Interviewer: How does a small protein grip a helical surface where aromatic rings and leucines lie among charged side chains? That is the problem posed by this site on an HTH arsR-type domain-containing protein.

The target is: MHAFDVLGDPVRRRILELLVTGEQSSGALTEHIRAEFGISQPAVSQHLRVLRESGFATVRPDGARRLYAVDPEPLQDLHAWLDRFRALWTPHLDALETELARGRRQRRLRESTNPDPHQGSSP

The starting minibinder, 71 residues with two helices, is: SASREERAAFMLEIMAALVAEQFRERKRKVGDDPGEVERLRRRIMRHALELFGRLGFDPEASERTLRRALQ

Co-folded model of the target and the binder:
């Protein structure tokens, strides 16, 4: 499943944000998401399943609880994919930066070659 | 799964955030001259809108999102 299809849903993004600070039980996640979004428990369970199946979250048993954690690897893959778009605009920004630097040098050169304003001799 | 509209809006926000990161990085190199900063903002806005257009984003949504991100 494509990363933007998984992360395009605001509920799933919020679940991952809650997990960034550490593992959380499915019960704690469900209660928080129900309170925040007003959706049903089965709807939250479906979002958790999508996150597990897409690889964005892992789950491990802890006694009677199931503890969810974020898997950073799909997020790292998304970041790498986005980085490839930076190359489309970098040369244009480098060119502008060079233009601005030349303008600053020209202003400094004009300032350093301005006539000495001192025509006054000491009285 | 996320609707097509929800997916597009999220992708647009992410792309605009990357543009804003580039703006802040280049602004540090340009310095504090408001005229130079404004020229940088306009240049990066133009190129980002061209890129977002090629990617199929709505032009009005792109401009609104980029203006907010580059403020």
């Amino acid at each position: 499943m494509h990363a933007f299809d998984v992360l395009g849903d605001p509920v799933r993004r919020r679940i991952l944000e809650l997990l960034v600070t550490g593992e959380q039980s499915s019960g704690a996640l469900t209660e928080h998401i129900r309170a925040e979004f007003g959706i049903s428990q089965p709807a939250v369970s479906q979002h958790l399943r999508v996150l597990r199946e897409s690889g964005f979250a892992t789950v491990r048993p802890d006694g009677a609880r199931r503890l969810y954690a974020v898997d950073p690897e799909p997020l790292q893959d998304l970041h790498a994919w986005l980085d490839r778009f930076r190359a489309l605009w970098t040369p244009h920004l480098d060119a502008l930066e060079t233009e601005l630097a030349r303008g600053r040098r020209q202003r400094r050169l004009r300032e350093s070659t301005n006539p000495d304003p001192h025509q006054g001799s000491s009285p | 799964s996320a609707s097509r509209e929800e997916r597009a809006a999220f992708m647009l926000e992410i792309m605009a955030a990357l543009v804003a990161e580039q703006f802040r990085e280049r602004k540090r190199k340009v310095g504090d001259d408001p005229g130079e900063v404004e020229r940088l903002r306009r240049r990066i806005m133009r190129h980002a809108l061209e890129l977002f257009g090629r990617l199929g984003f709505d032009p009005e949504a792109s401009e609104r999102t980029l203006r907010r991100a580059l403020q």

Designer: It has to cover the oily patches while accommodating the charges. Every structure and outcome here is a computed view of the interface, not a laboratory measurement.

Interviewer: What about binder swaps D to H at position 33 and E to F at position 36?

Designer: Loop residue D33 pairs with target R107, while E36, on helix 2, touches target L100 and pairs with R104 and R107. Computed binding holds level, so the start remains the incumbent. H33 hydrogen-bonds to target R107 and F36 lies against G103 and R104, perhaps offsetting the lost salt bridges.

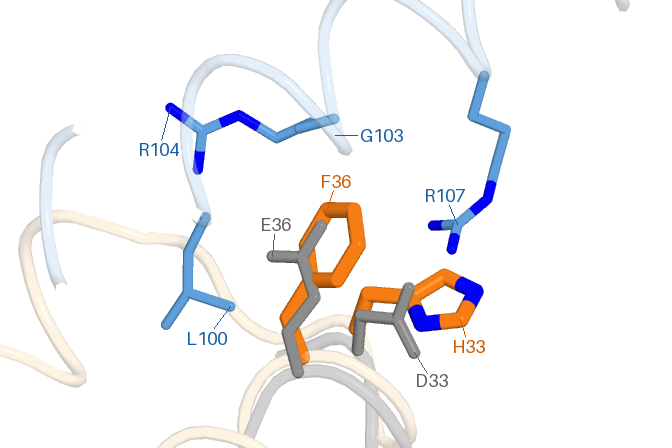
D to H at position 33 and E to F at position 36, with old side chains gray, new ones orange, and target L100, G103, R104 and R107 blue. Only one of the repeated predictions is pictured each time, with dashes for its possible hydrogen bonds; only those that persist from model to model count as bonds in the text.

Interviewer: And A to L at position 2 with M to R at position 15?

Designer: A2, in a loop, touches target G8 and D9; M15, on helix 1, meets target F85. The pair is predicted to destabilize the complex and is dropped. No reliable pose emerges. Burying arginine could be costly, but either swap may be responsible.

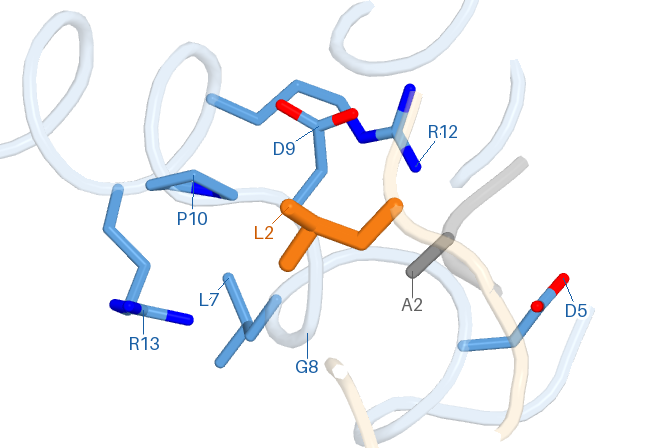
A to L at position 2, overlaid on the earlier pose near target D5, G8 and D9.

Interviewer: What does E to L at position 36 do?

Designer: It removes the glutamate's salt bridges to target R104 and R107. The predicted effect is neutral. L36 rests against target R104 and binder L40 reaches target L100, so nonpolar contact may compensate.

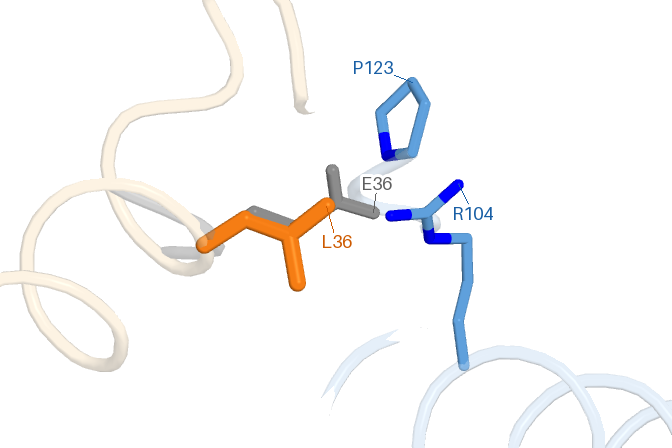
E to L at position 36 near target R104 and P123, with the old binder overlaid on the new pose.

Interviewer: And V to S at position 19?

Designer: V19, on helix 1, leans on target W89. Computed binding stays about the same. Serine only grazes that ring, suggesting that valine's contact contributes little here.

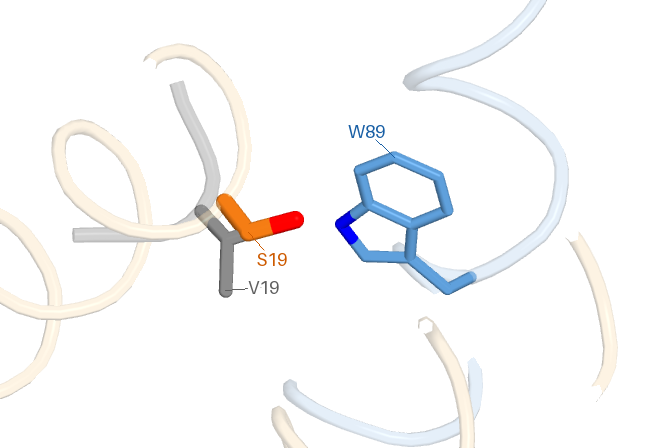
V to S at position 19, beside target W89.

Interviewer: How about Q to H at position 22 with L to K at position 40?

Designer: Q22, on helix 1, contacts target W89, and L40, on helix 2, contacts target L96. This design is predicted to bind worse, and its placement is uncertain. Lysine may suit a leucine surface poorly, though its effect is not isolated.

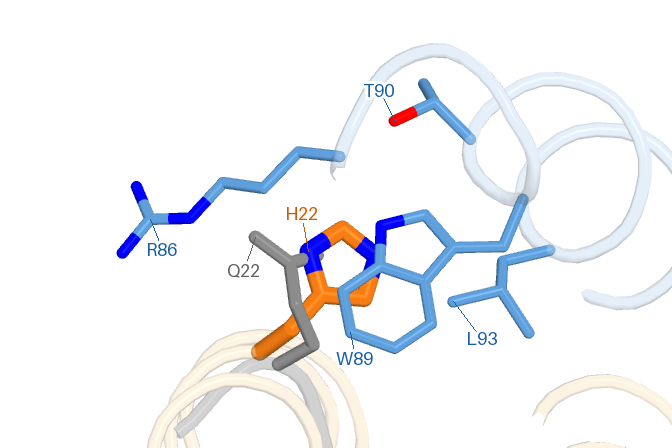
Q to H at position 22, overlaid on the earlier pose near target R86, W89 and L93.

Interviewer: What happens with R to I at position 39?

Designer: R39, on helix 2, sits near the similarly charged target R107. The modelled interface is no better or worse, leaving the start in place. I39 meets target L100, but binder Q22 leaves target W89, possibly an even trade.

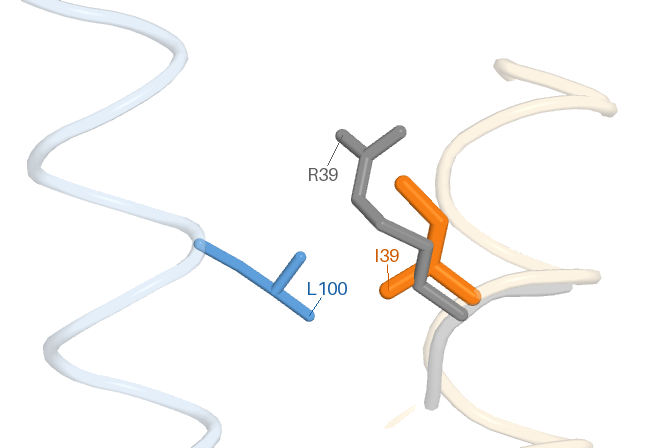
R to I at position 39, beside target L100.

Interviewer: And R to V at position 26?

Designer: R26, on helix 1, lies against target L93 and forms salt bridges with D94 and E97. Computed binding goes up sharply, and this becomes the incumbent. V26 touches target E97. Binder L40 gains target L100, binder I44 shifts from target L93 to W89, and binder H47 hydrogen-bonds to target H92, although binder Q22 loses W89. A compact nonpolar side chain may let both helices settle better, outweighing the salt bridges.

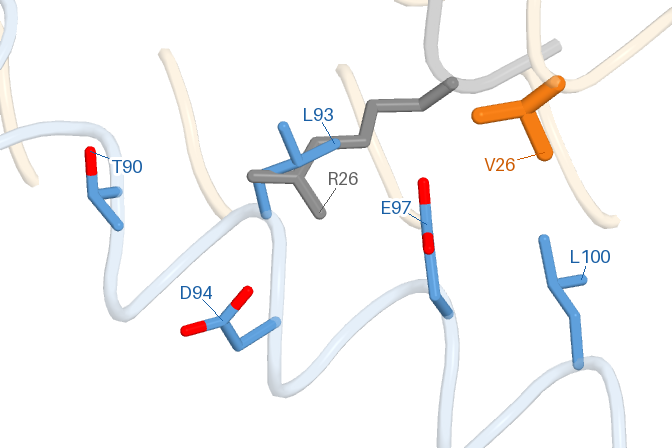
R to V at position 26, among target L93, D94, E97 and L100.

Interviewer: On that background, what about E to K at position 36?

Designer: E36 now pairs with target R107. The predicted effect is negative. Lysine puts a positive charge beside that arginine, probably turning attraction into repulsion.

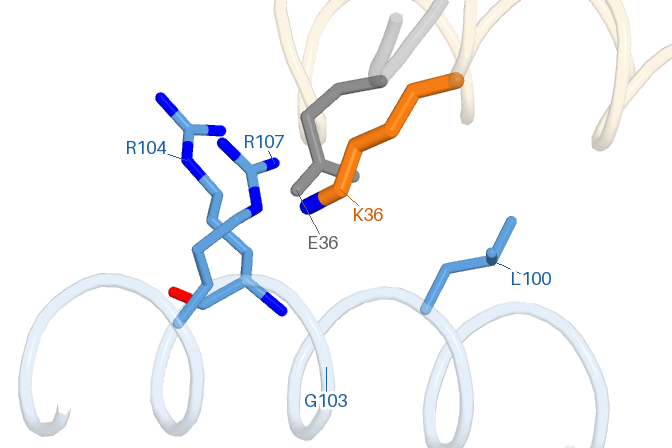
E to K at position 36, near target R104 and R107.

Interviewer: And E to Y at position 36?

Designer: The same salt bridge to target R107 is at stake. The modelled interface deteriorates, so glutamate stays. Tyrosine touches and hydrogen-bonds to R107, but binder H47 loses its hydrogen bond to target H92. Since uncharged replacements are tolerated in the starting design, the cost may depend on the background or on that distant change.

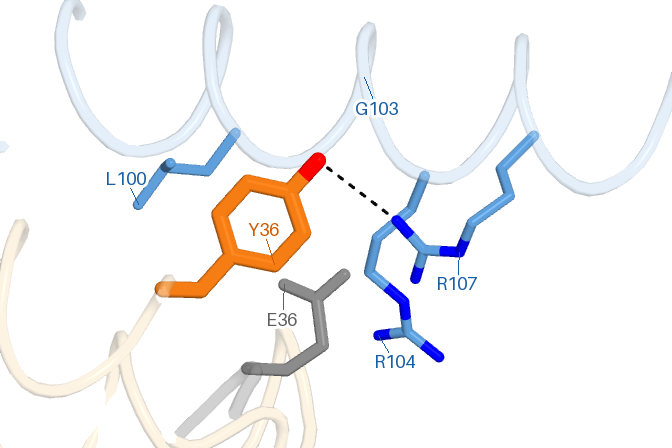
E to Y at position 36, near target R104 and R107.

Interviewer: What comes of L to I at position 51?

Designer: L51, on helix 2, nestles among target F85, L88 and W89. Computed binding goes down steeply, and leucine is retained. Of those partners, isoleucine keeps only W89. It is equally oily but branches closer to the backbone, so shape seems to matter here.

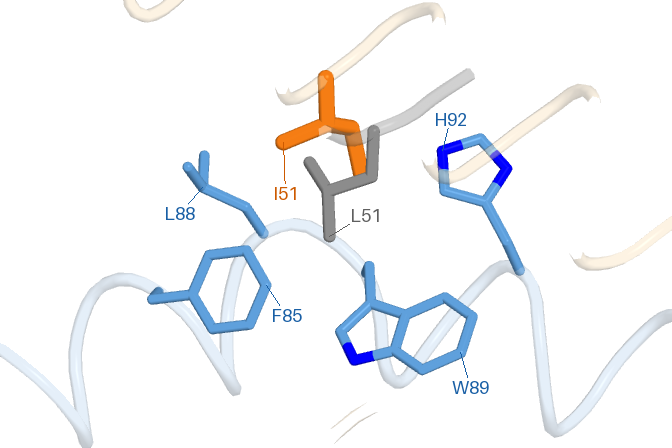
L to I at position 51, among target F85, L88, W89 and H92.

Interviewer: And D to N at position 33?

Designer: In the incumbent, D33 merely brushes target R107. Predicted binding is essentially unchanged, and the swap is not kept. Asparagine finds no lasting partner, consistent with a peripheral loop position.

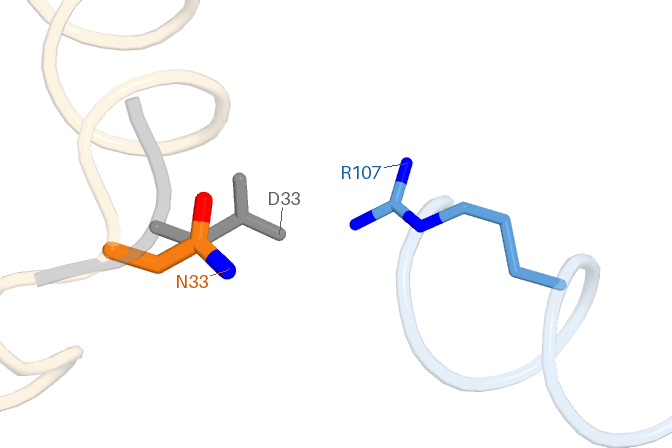
D to N at position 33, near target R107.

Interviewer: How does V to L at position 26 fare?

Designer: V26 contacts target E97. The swap is predicted to stabilize the complex and is carried forward. Leucine keeps E97 and adds target L96, while binder L51 gains target H92. Its extra reach probably covers more nonpolar surface without restoring arginine's charge.

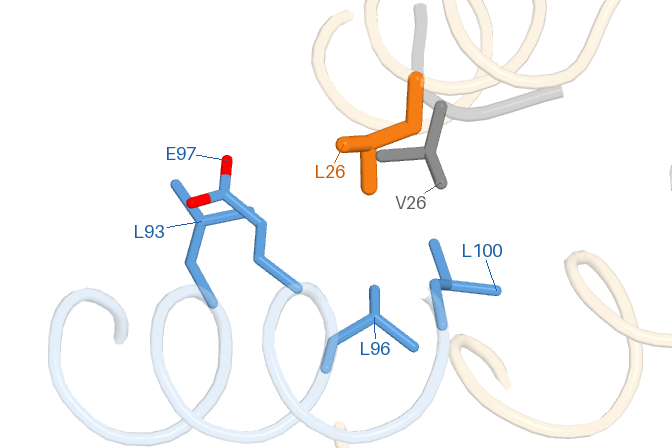
V to L at position 26, among target L93, L96, E97 and L100.

Interviewer: And V to F at position 19?

Designer: V19 still rests on target W89. The design is predicted to bind much worse and is set aside. There is no trustworthy pose to inspect, but with serine tolerated earlier, crowding by the ring is plausible.

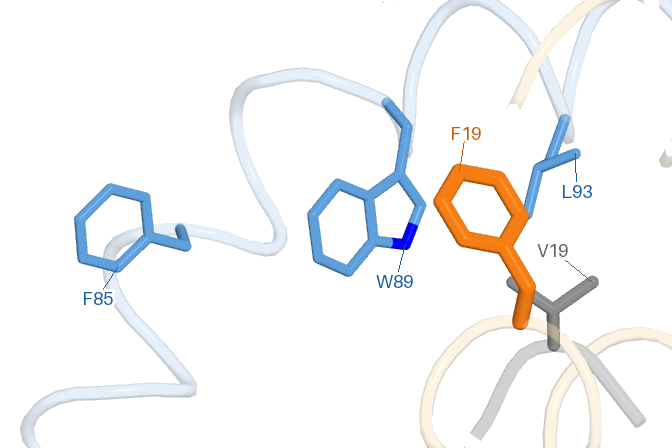
V to F at position 19, near target F85, W89 and L93.

Interviewer: What about R to V at position 54?

Designer: R54, on helix 2, only skims target H92. Computed binding hardly moves, so the incumbent stands. Valine makes no consistent target contact, suggesting that this position lies outside the core interface.

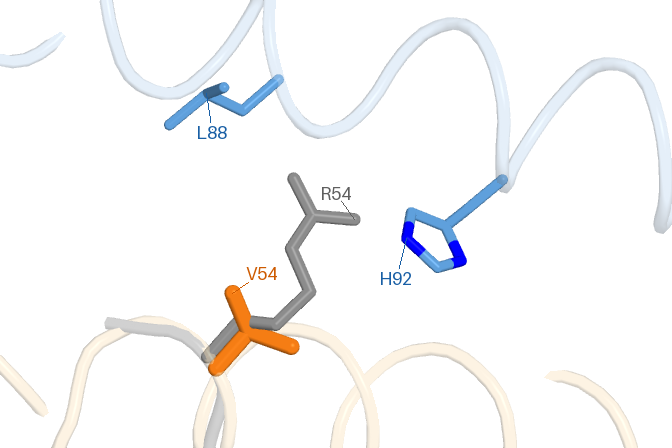
R to V at position 54, near target L88 and H92.

Interviewer: And I to L at position 14 with L to V at position 18?

Designer: Both are on helix 1, where I14 touches target F4, L78 and L82, and L18 touches target F85. The modelled interface improves, and both swaps join the incumbent. L14 keeps target F4 and L78, while V18 meets target F85 and R86. Binder V19 also gains target F85, and binder R39 gains target R107. The helix may fit more snugly, but neither swap can be credited alone.

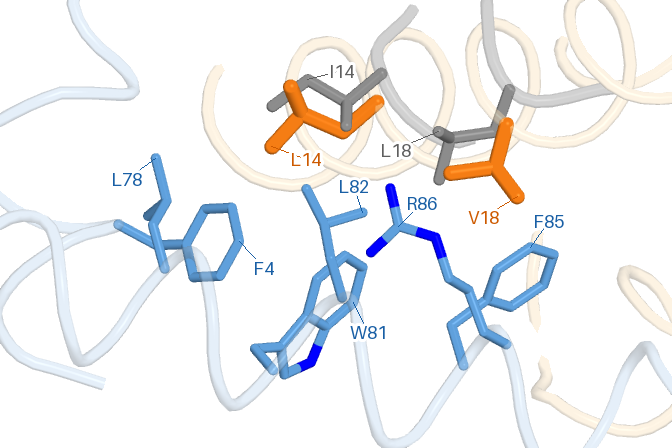
I to L at position 14 and L to V at position 18, among target F4, L78, L82, F85 and R86.

Interviewer: What does V to W at position 19 do?

Designer: V19 now touches target F85 and W89. The predicted effect is strongly negative, so valine stays. Tryptophan reaches target W89, H92 and L93, but binder M15 and V18 both lose target F85. Its bulk probably pushes the helix off that patch, which the new contacts do not repay.

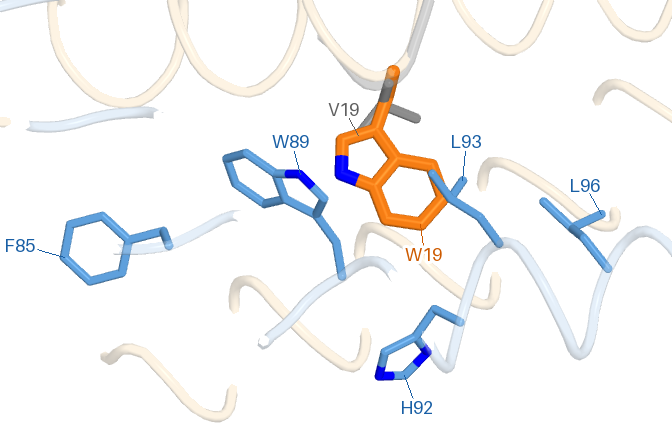
V to W at position 19, among target F85, W89, H92 and L93.

Interviewer: And K to E at position 29?

Designer: K29, on helix 1, forms a salt bridge with target E97. The design is predicted to bind about as well, and lysine remains. Glutamate has no stable partner, and binder V19 loses target F85. The bridge seems dispensable, perhaps because water competes for it.

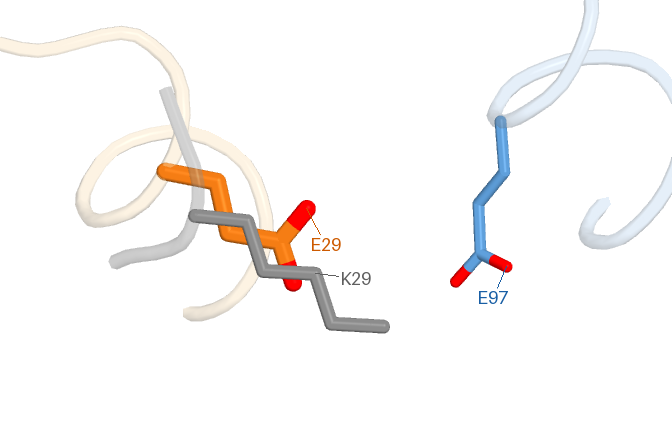
K to E at position 29, near target E97.

Interviewer: Which design is best overall?

Designer: The one carrying L14, V18 and L26, which has a confidently modelled interface and is predicted to bind far better than the start.

Its sequence is: SASREERAAFMLELMAAVVAEQFRELKRKVGDDPGEVERLRRRIMRHALELFGRLGFDPEASERTLRRALQ

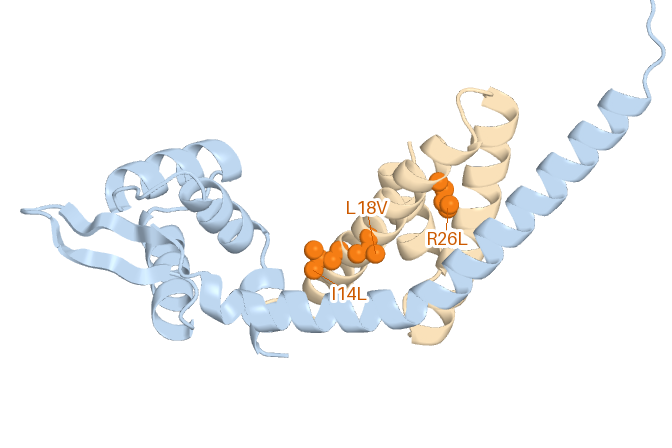
The whole final complex, with the target pale blue, the binder pale orange, and side chains that differ from the start as orange spheres.

Interviewer: So what does this target want from a binder?

Designer: The predictions favor a closely fitted nonpolar face across both helices. Binder F10, M11 and L14 cover the region around target F4, while binder M15, V18, V19 and L51 gather around target F85. The preferred side chains are leucine at 14 together with valine at 18, something small at 19, and leucine rather than isoleucine at 51. At 26, facing target L93, L96 and E97, they favor an aliphatic residue, with leucine ahead of valine.

Toward the edge, binder positions 29, 33, 39 and 54 tolerate the swaps tried, while glutamate remains a sound choice at 36, opposite target R107. The predictions argue against lysine or tyrosine there, against aromatic bulk at 19 and, more tentatively because those swaps come in pairs, against positive charge at 15 or 40.